Interviewer: The target is a dehydrogenase from Bacteroidota, possibly just one domain of it: MFLMFGLSNDNTQSEIEQINSVLYDYIEGTANGEPDRLKRAFHKDFNLYFVKEDSLQVWSGKQYVANVKQGQKSNRIGKVLSIDYEGDAAVAKIEILMPARKRIYTDYLMLLKLNGNWKIIHKSFTFKNYPE

The starting binder is a nanobody, numbered sequentially along its chain: QVQLQESGGGLVQAGGSLRLSCVASGRIPSDTAFVWFRQAPGKERKFVAAILDGRTAYAESVKGRFTISRDNAKNTVHLQMNSLKPEDTAVYYCHSYNAGLNTSYWGKGTQVTVSS

The two are predicted to dock like this:
Amino acid sequence: MFLMFGLSNDNTQSEIEQINSVLYDYIEGTANGEPDRLKRAFHKDFNLYFVKEDSLQVWSGKQYVANVKQGQKSNRIGKVLSIDYEGDAAVAKIEILMPARKRIYTDYLMLLKLNGNWKIIHKSFTFKNYPE
Amino acid sequence: QVQLQESGGGLVQAGGSLRLSCVASGRIPSDTAFVWFRQAPGKERKFVAAILDGRTAYAESVKGRFTISRDNAKNTVHLQMNSLKPEDTAVYYCHSYNAGLNTSYWGKGTQVTVSS
Repeated sequence: MFLMFGLSNDNTQSEIEQINSVLYDYIEGTANGEPDRLKRAFHKDFNLYFVKEDSLQVWSGKQYVANVKQGQKSNRIGKVLSIDYEGDAAVAKIEILMPARKRIYTDYLMLLKLNGNWKIIHKSFTFKNYPE
Repeated sequence: QVQLQESGGGLVQAGGSLRLSCVASGRIPSDTAFVWFRQAPGKERKFVAAILDGRTAYAESVKGRFTISRDNAKNTVHLQMNSLKPEDTAVYYCHSYNAGLNTSYWGKGTQVTVSS
């Protein structure tokens, strides 16, 4: 097969692997206080969305990223549960454990591929109490 | 039905070490989270350490002294506790949670007592 595939696709990683890498920039960046990883993972127009008392709440993505302090570790562990994509759009489901607060969060993330880079543009989330 | 059994607790002098084990009876998927909690007399059960998919987290009070690990082949989770302090005295509980199965199991606990 002609080597030009090595330049454009690098023959290195699937779209799933690229998306997964961005998701772990989010997961690890929030867990370990790594703001540069969050800047790579999130689009500048990213925001968070959740329900409070049956009302839509919107949280500033810019503020969310700014609140992560370099080197400040959090007692949280995340895992990618699923990734689905088509072309330049994707959705991912993430589990975030916060054992110290006895809560389990579920994140639904939307991503777009912009200028060759996957970026998180949306997070909807919910949580439940840690099972007894 | 899964049961968790902790072992390895006991009495140890301050500065000493203990290694706790949590053995699961039955199949536990590799994507199951395990968490060690501890409960001192008269206090609430508190987070100590967690492991999921090789990723770990630690309470600040134990960071650098305790290490959690998992042996999937043996359905076993360990907590290596070094540089023990009297403040580490508690009953230590193993907990498992799997999101895909929506399952949660608690062990019965093992006592750790650190004398000064």

Designer: Every structure and every effect on binding here is computed, a prediction rather than a measurement.

Interviewer: Suppose D31K reverses the charge of the binder's Asp31, in CDR1. What happens to binding?

Designer: It is predicted to weaken. Neither the parent sequence nor this mutant settles reliably on the target, so I can't say what either side chain touches.

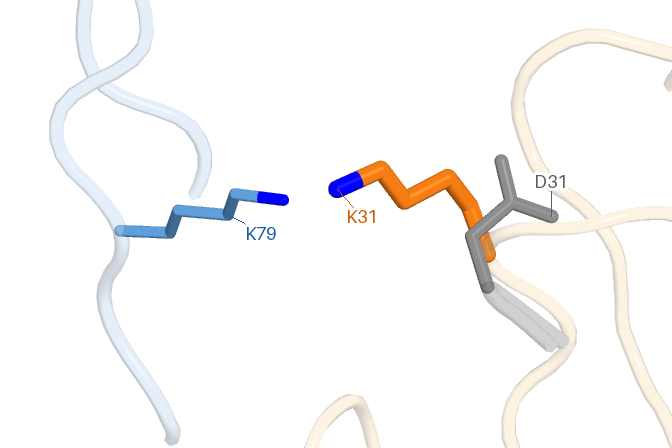
D31K near target Lys79, with the old binder laid onto the new pose; in close-ups the old side chain is gray, the new one orange and target residues blue. In every panel, a dashed line is a polar contact in that particular model; a bond that most other predictions lack is treated as absent in the text.

Interviewer: T56K puts a long, positive side chain in CDR2, where Thr56 has no known partner. Is binding lower or higher?

Designer: Neither; the prediction is essentially the same. The placement remains uncertain, and we keep threonine.

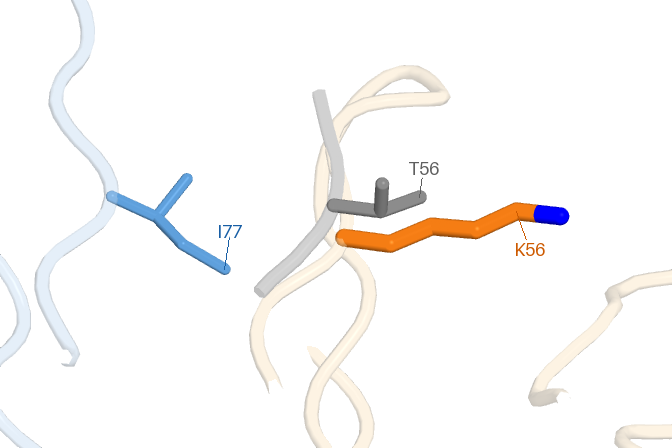
T56K with target Ile77.

Interviewer: R55F and A57F add two aromatic rings to CDR2. How is the favourability of binding affected?

Designer: It is predicted to go down. There are no trustworthy contacts before or after, and this mutant can't separate the two changes.

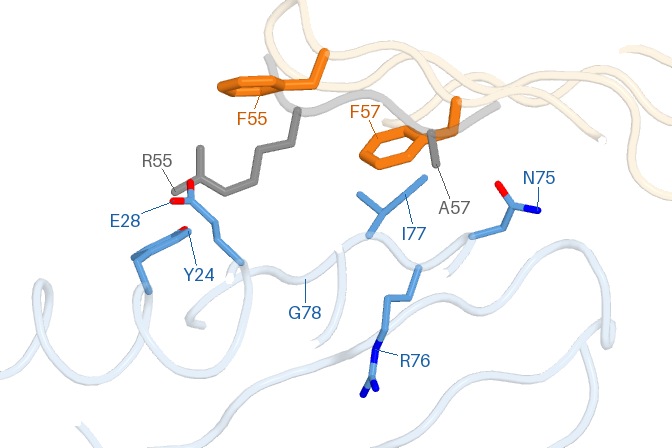
R55F and A57F with target Tyr24, Glu28, Arg76 and Ile77.

Interviewer: Does R55W, by itself, make the nanobody bind better?

Designer: No, it is expected to bind worse. Tryptophan trades a flexible, positive side chain for a bulky ring, and the binding site stays unresolved.

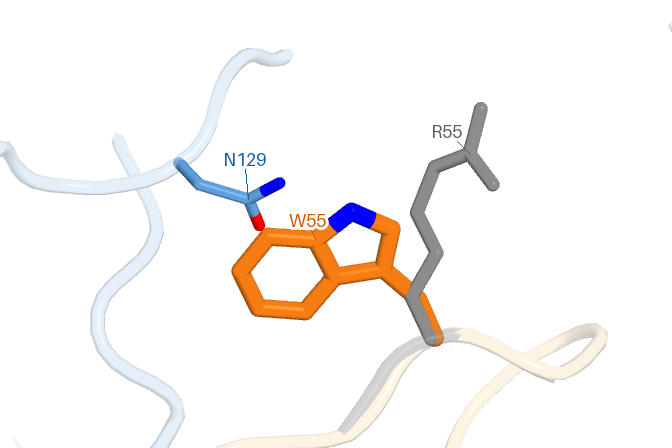
R55W near target Asn129, with the old binder laid onto the new pose.

Interviewer: L52P is also in CDR2. Compared with the parent sequence, does binding improve?

Designer: No, predicted binding declines. Proline restricts the backbone and removes leucine's hydrophobic reach. Either might matter, but I have no dependable structure to decide from.

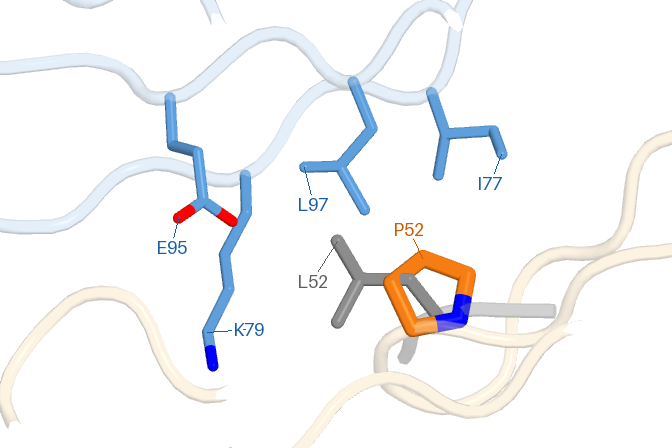
L52P with target Ile77, Lys79, Glu95 and Leu97.

Interviewer: If A33I in CDR1 and N102M in CDR3 are the only differences, does binding remain the same?

Designer: No, it is predicted to decrease. Both add hydrophobic surface, yet the nanobody still finds no definite position.

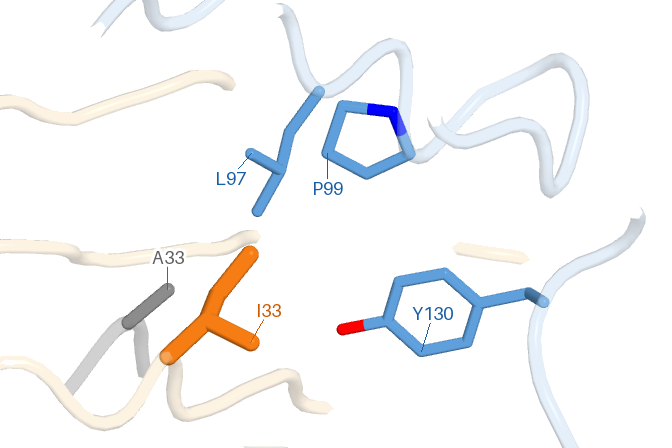
A33I with target Leu97, Pro99 and Tyr130.

Interviewer: Suppose we introduce D53Y in CDR2 and S104N in CDR3. What happens?

Designer: Modelled binding weakens. The pair removes a negative charge and enlarges both side chains, but no reliable contacts show which matters.

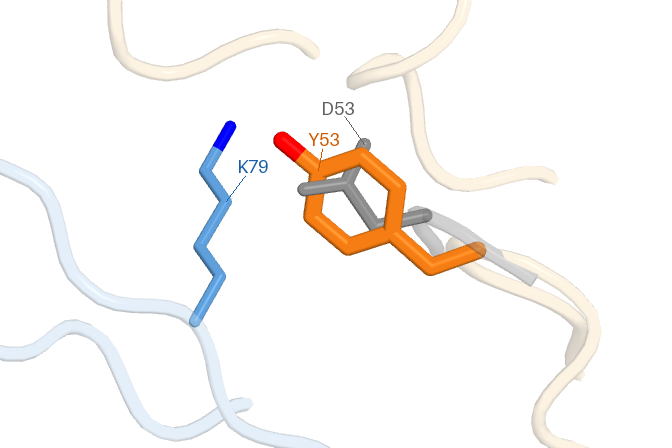
D53Y with target Lys79.

Interviewer: In CDR3, Y97F removes a hydroxyl and N102D adds a negative charge. Is binding lower or higher?

Designer: Lower, by prediction. Both preserve shape while altering hydrogen bonding, so polar groups may count here, though the arrangement is too uncertain to tell.

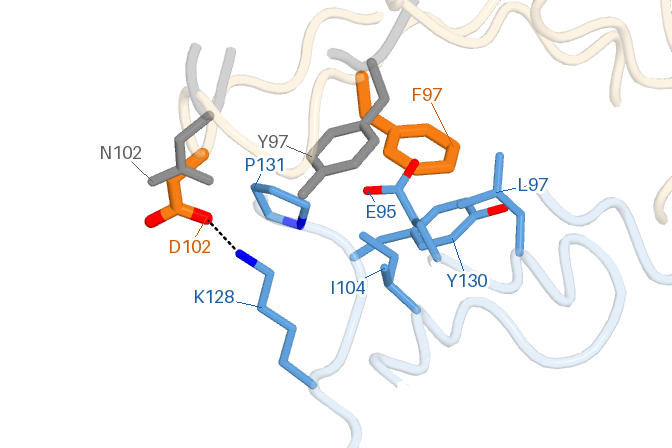
Y97F and N102D with target Glu95, Leu97, Lys128 and Pro131.

Interviewer: D31Q makes the CDR1 aspartate neutral but keeps it polar. How does that affect the favourability of binding?

Designer: The computed favourability goes down, again without a settled complex. Lysine and glutamine both fare worse than aspartate, suggesting that its negative charge or shorter length is useful.

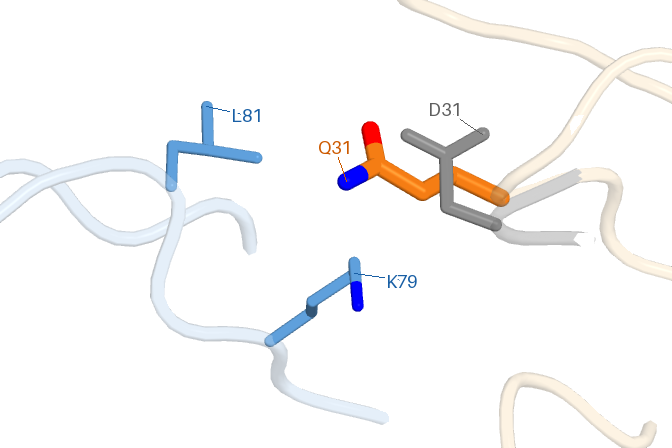
D31Q with target Lys79 and Leu81.

Interviewer: Does R55F alone, with the binder's Ala57 left in place, improve binding?

Designer: No, it is predicted to bind worse. I still can't assign contacts, but two different aromatics now fall short of arginine, perhaps because they lack its charge or flexibility.

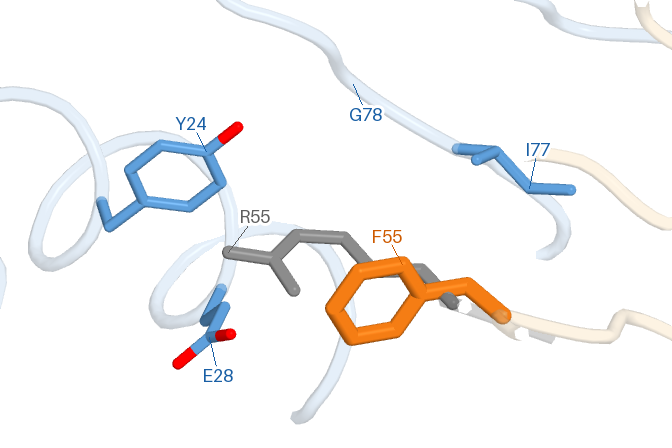
R55F with target Tyr24, Glu28, Ile77 and Gly78.

Interviewer: R55V and Y97V put small, branched side chains in CDR2 and CDR3. Is that an improvement on the parent sequence?

Designer: No, expected binding declines. Both positions lose reach and polar groups, and the uncertain placement leaves the cause open.

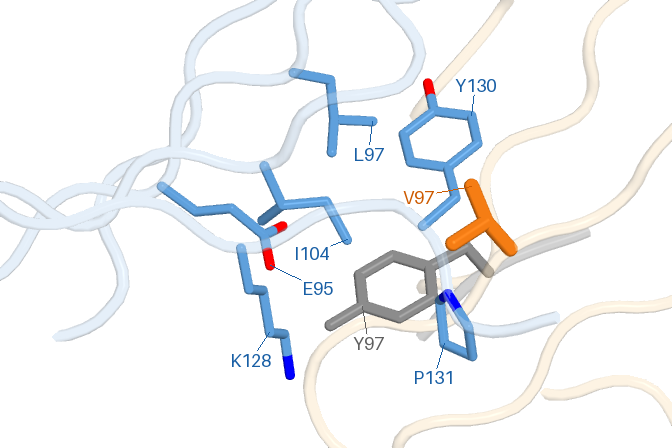
Y97V with target Glu95, Leu97, Ile104 and Pro131.

Interviewer: With only D31G in CDR1 and S104E in CDR3, does binding stay the same?

Designer: No, the prediction decreases. That fits the other replacements of the binder's Asp31, but the new glutamate could contribute too. No firm interface emerges, so the parent sequence is still the starting one.

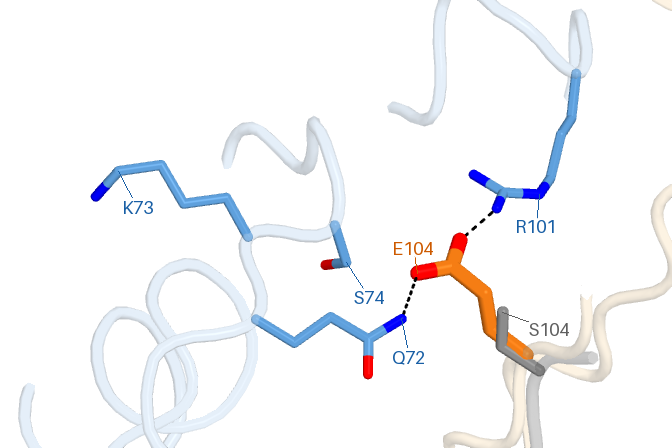
S104E near target Gln72, Lys73, Ser74 and Arg101, with the old binder laid onto the new pose.

Interviewer: Suppose A50I enlarges the binder's Ala50, a CDR2 residue with no established contacts. What happens to binding?

Designer: It is predicted to improve greatly, and this becomes the parent sequence. The nanobody now has a well-defined position, with Ile50 against the target's Ile77 and Leu97, both in strands, and Pro99, in a helix. These form a hydrophobic patch. Isoleucine probably fills space that alanine's methyl group leaves empty, anchoring the complex.

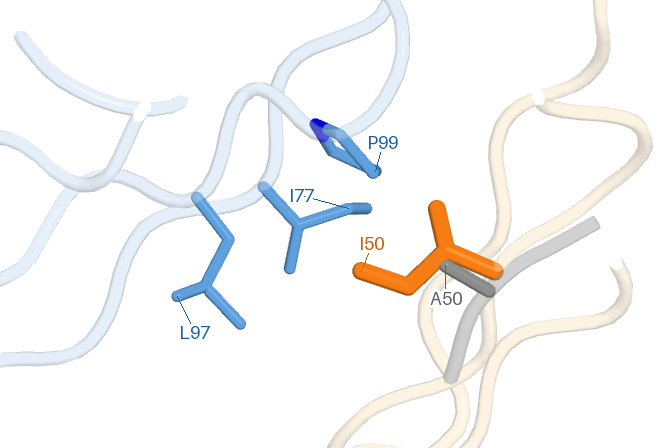
A50I with target Ile77, Leu97 and Pro99.

Interviewer: P29S replaces a CDR1 proline that makes no lasting contact with the target. Is binding lower or higher?

Designer: Lower, in the prediction, so proline stays. Serine makes no lasting contact either, but the binder's Val35 and Phe37 lose their packing on target Pro99, and its Trp106 loses a hydrogen bond to the backbone of target Glu132. Proline may hold CDR1 in a shape that helps seat the rest of the binder.

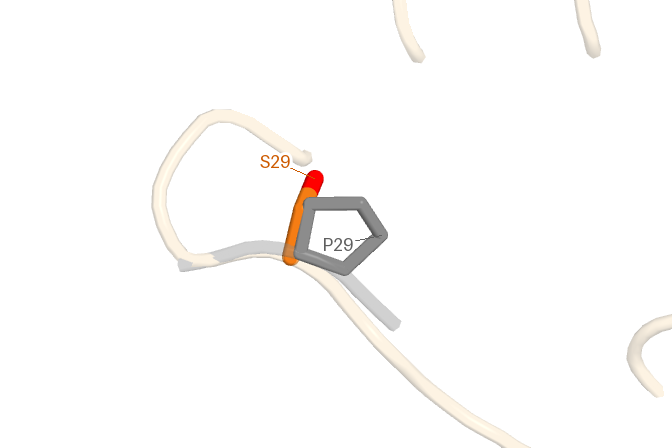
P29S, with no target residue close enough to be drawn.

Interviewer: Take N98V and A99Y in CDR3. The binder's Asn98 has no consistent partner, and its Ala99 only grazes target Glu95. How is the favourability of binding affected?

Designer: It is predicted to go up, and both changes enter the parent sequence. Val98 still has no consistent partner. Tyr99 lies against the target's Gly78, Lys79, Glu95 and Leu97 and hydrogen-bonds to the backbone of target Ile77.

Elsewhere, the binder's Asp31 packs against target Lys79, its Asp53 forms a salt bridge with that lysine, and its Tyr97 meets target Glu95. Its Val35 loses target Pro99, and its Ala57 loses target Ile77. A ring covering those strands is a plausible reason for the gain, but neither change is tried alone, so the credit belongs to the pair.

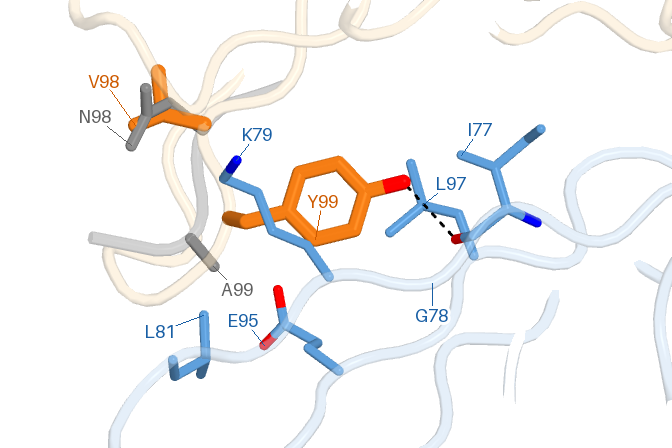
N98V and A99Y with target Ile77, Gly78, Lys79, Glu95 and Leu97.

Interviewer: The binder's Ile50 now rests on target Ile77 and Leu97. Does I50M make it bind better?

Designer: Yes, predicted binding goes up, and methionine is carried forward. Met50 keeps target Ile77, gives up Leu97, and reaches Arg76 and Pro99. The binder's Val35 regains target Pro99, and its His95 packs against target Pro131. Like isoleucine, methionine supplies hydrophobic bulk that alanine lacks, and its longer, more flexible chain probably fits this surface more comfortably.

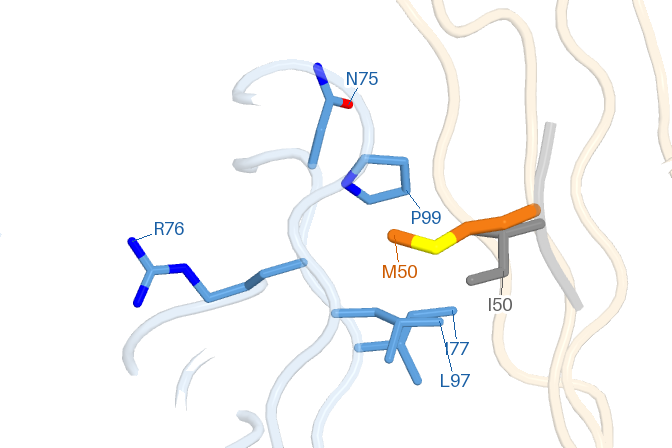
I50M with target Arg76, Ile77, Leu97 and Pro99.

Interviewer: Y99F removes the hydroxyl from the binder's Tyr99, which hydrogen-bonds to the target's Ile77 backbone and packs against Gly78, Lys79, Glu95 and Leu97. Does binding improve over the parent sequence?

Designer: No, predicted binding is on a par, and tyrosine stays. Phenylalanine loses the hydrogen bond but covers the same four target residues. I infer that the ring's packing matters more than the hydroxyl, whose bond may only repay the cost of leaving water.

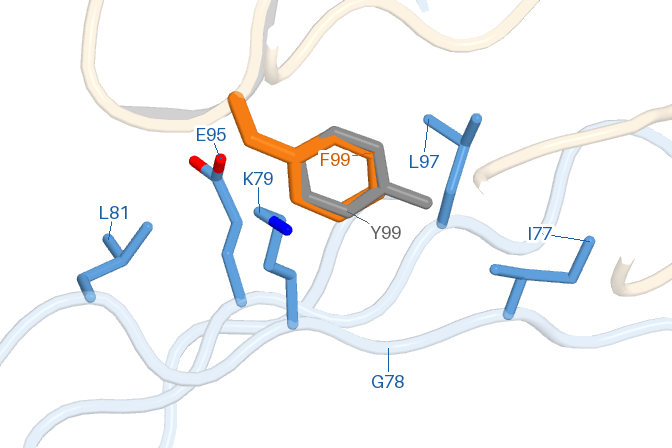
Y99F with target Ile77, Gly78, Lys79, Glu95 and Leu97.

Interviewer: Which design is best overall?

Designer: The one carrying A50M, N98V and A99Y. It has a confidently modelled interface and is predicted to bind far better than the start.

Its sequence is: QVQLQESGGGLVQAGGSLRLSCVASGRIPSDTAFVWFRQAPGKERKFVAMILDGRTAYAESVKGRFTISRDNAKNTVHLQMNSLKPEDTAVYYCHSYVYGLNTSYWGKGTQVTVSS

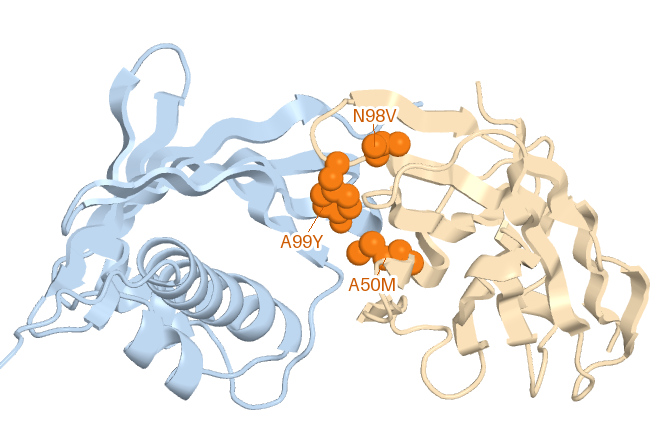
The final complex, with the target pale blue, the binder pale orange and the side chains that differ from the start as orange spheres.

Interviewer: What does this target want from a binder?

Designer: The predictions favor hydrophobic cover for the target's Ile77, Leu97 and Pro99. Binder position 50 wants a sizeable nonpolar side chain, with methionine the best of those tried, while the binder's Val35, Phe37 and Phe47 also gather on target Pro99. Binder position 99 suits an aromatic ring, tyrosine or phenylalanine, tried only alongside Val98.

Around that patch, the predictions favor complementary charges and hydrogen bonds. In the final model, the binder's Asp31 and Asp53 form salt bridges with target Lys79, its Arg55 with target Glu28, and its Glu44 with target Lys102. The binder's Tyr97 hydrogen-bonds to target Glu95, its His95 to target Tyr130, and its Asn102 to target Lys128.

The predictions argue against removing the charge at binder positions 31 and 55, putting proline at 52, or replacing proline at 29. The first three warnings come from mutants with no settled placement, so the final contacts only suggest their reasons. The last shows that a residue can matter to predicted binding without touching the target.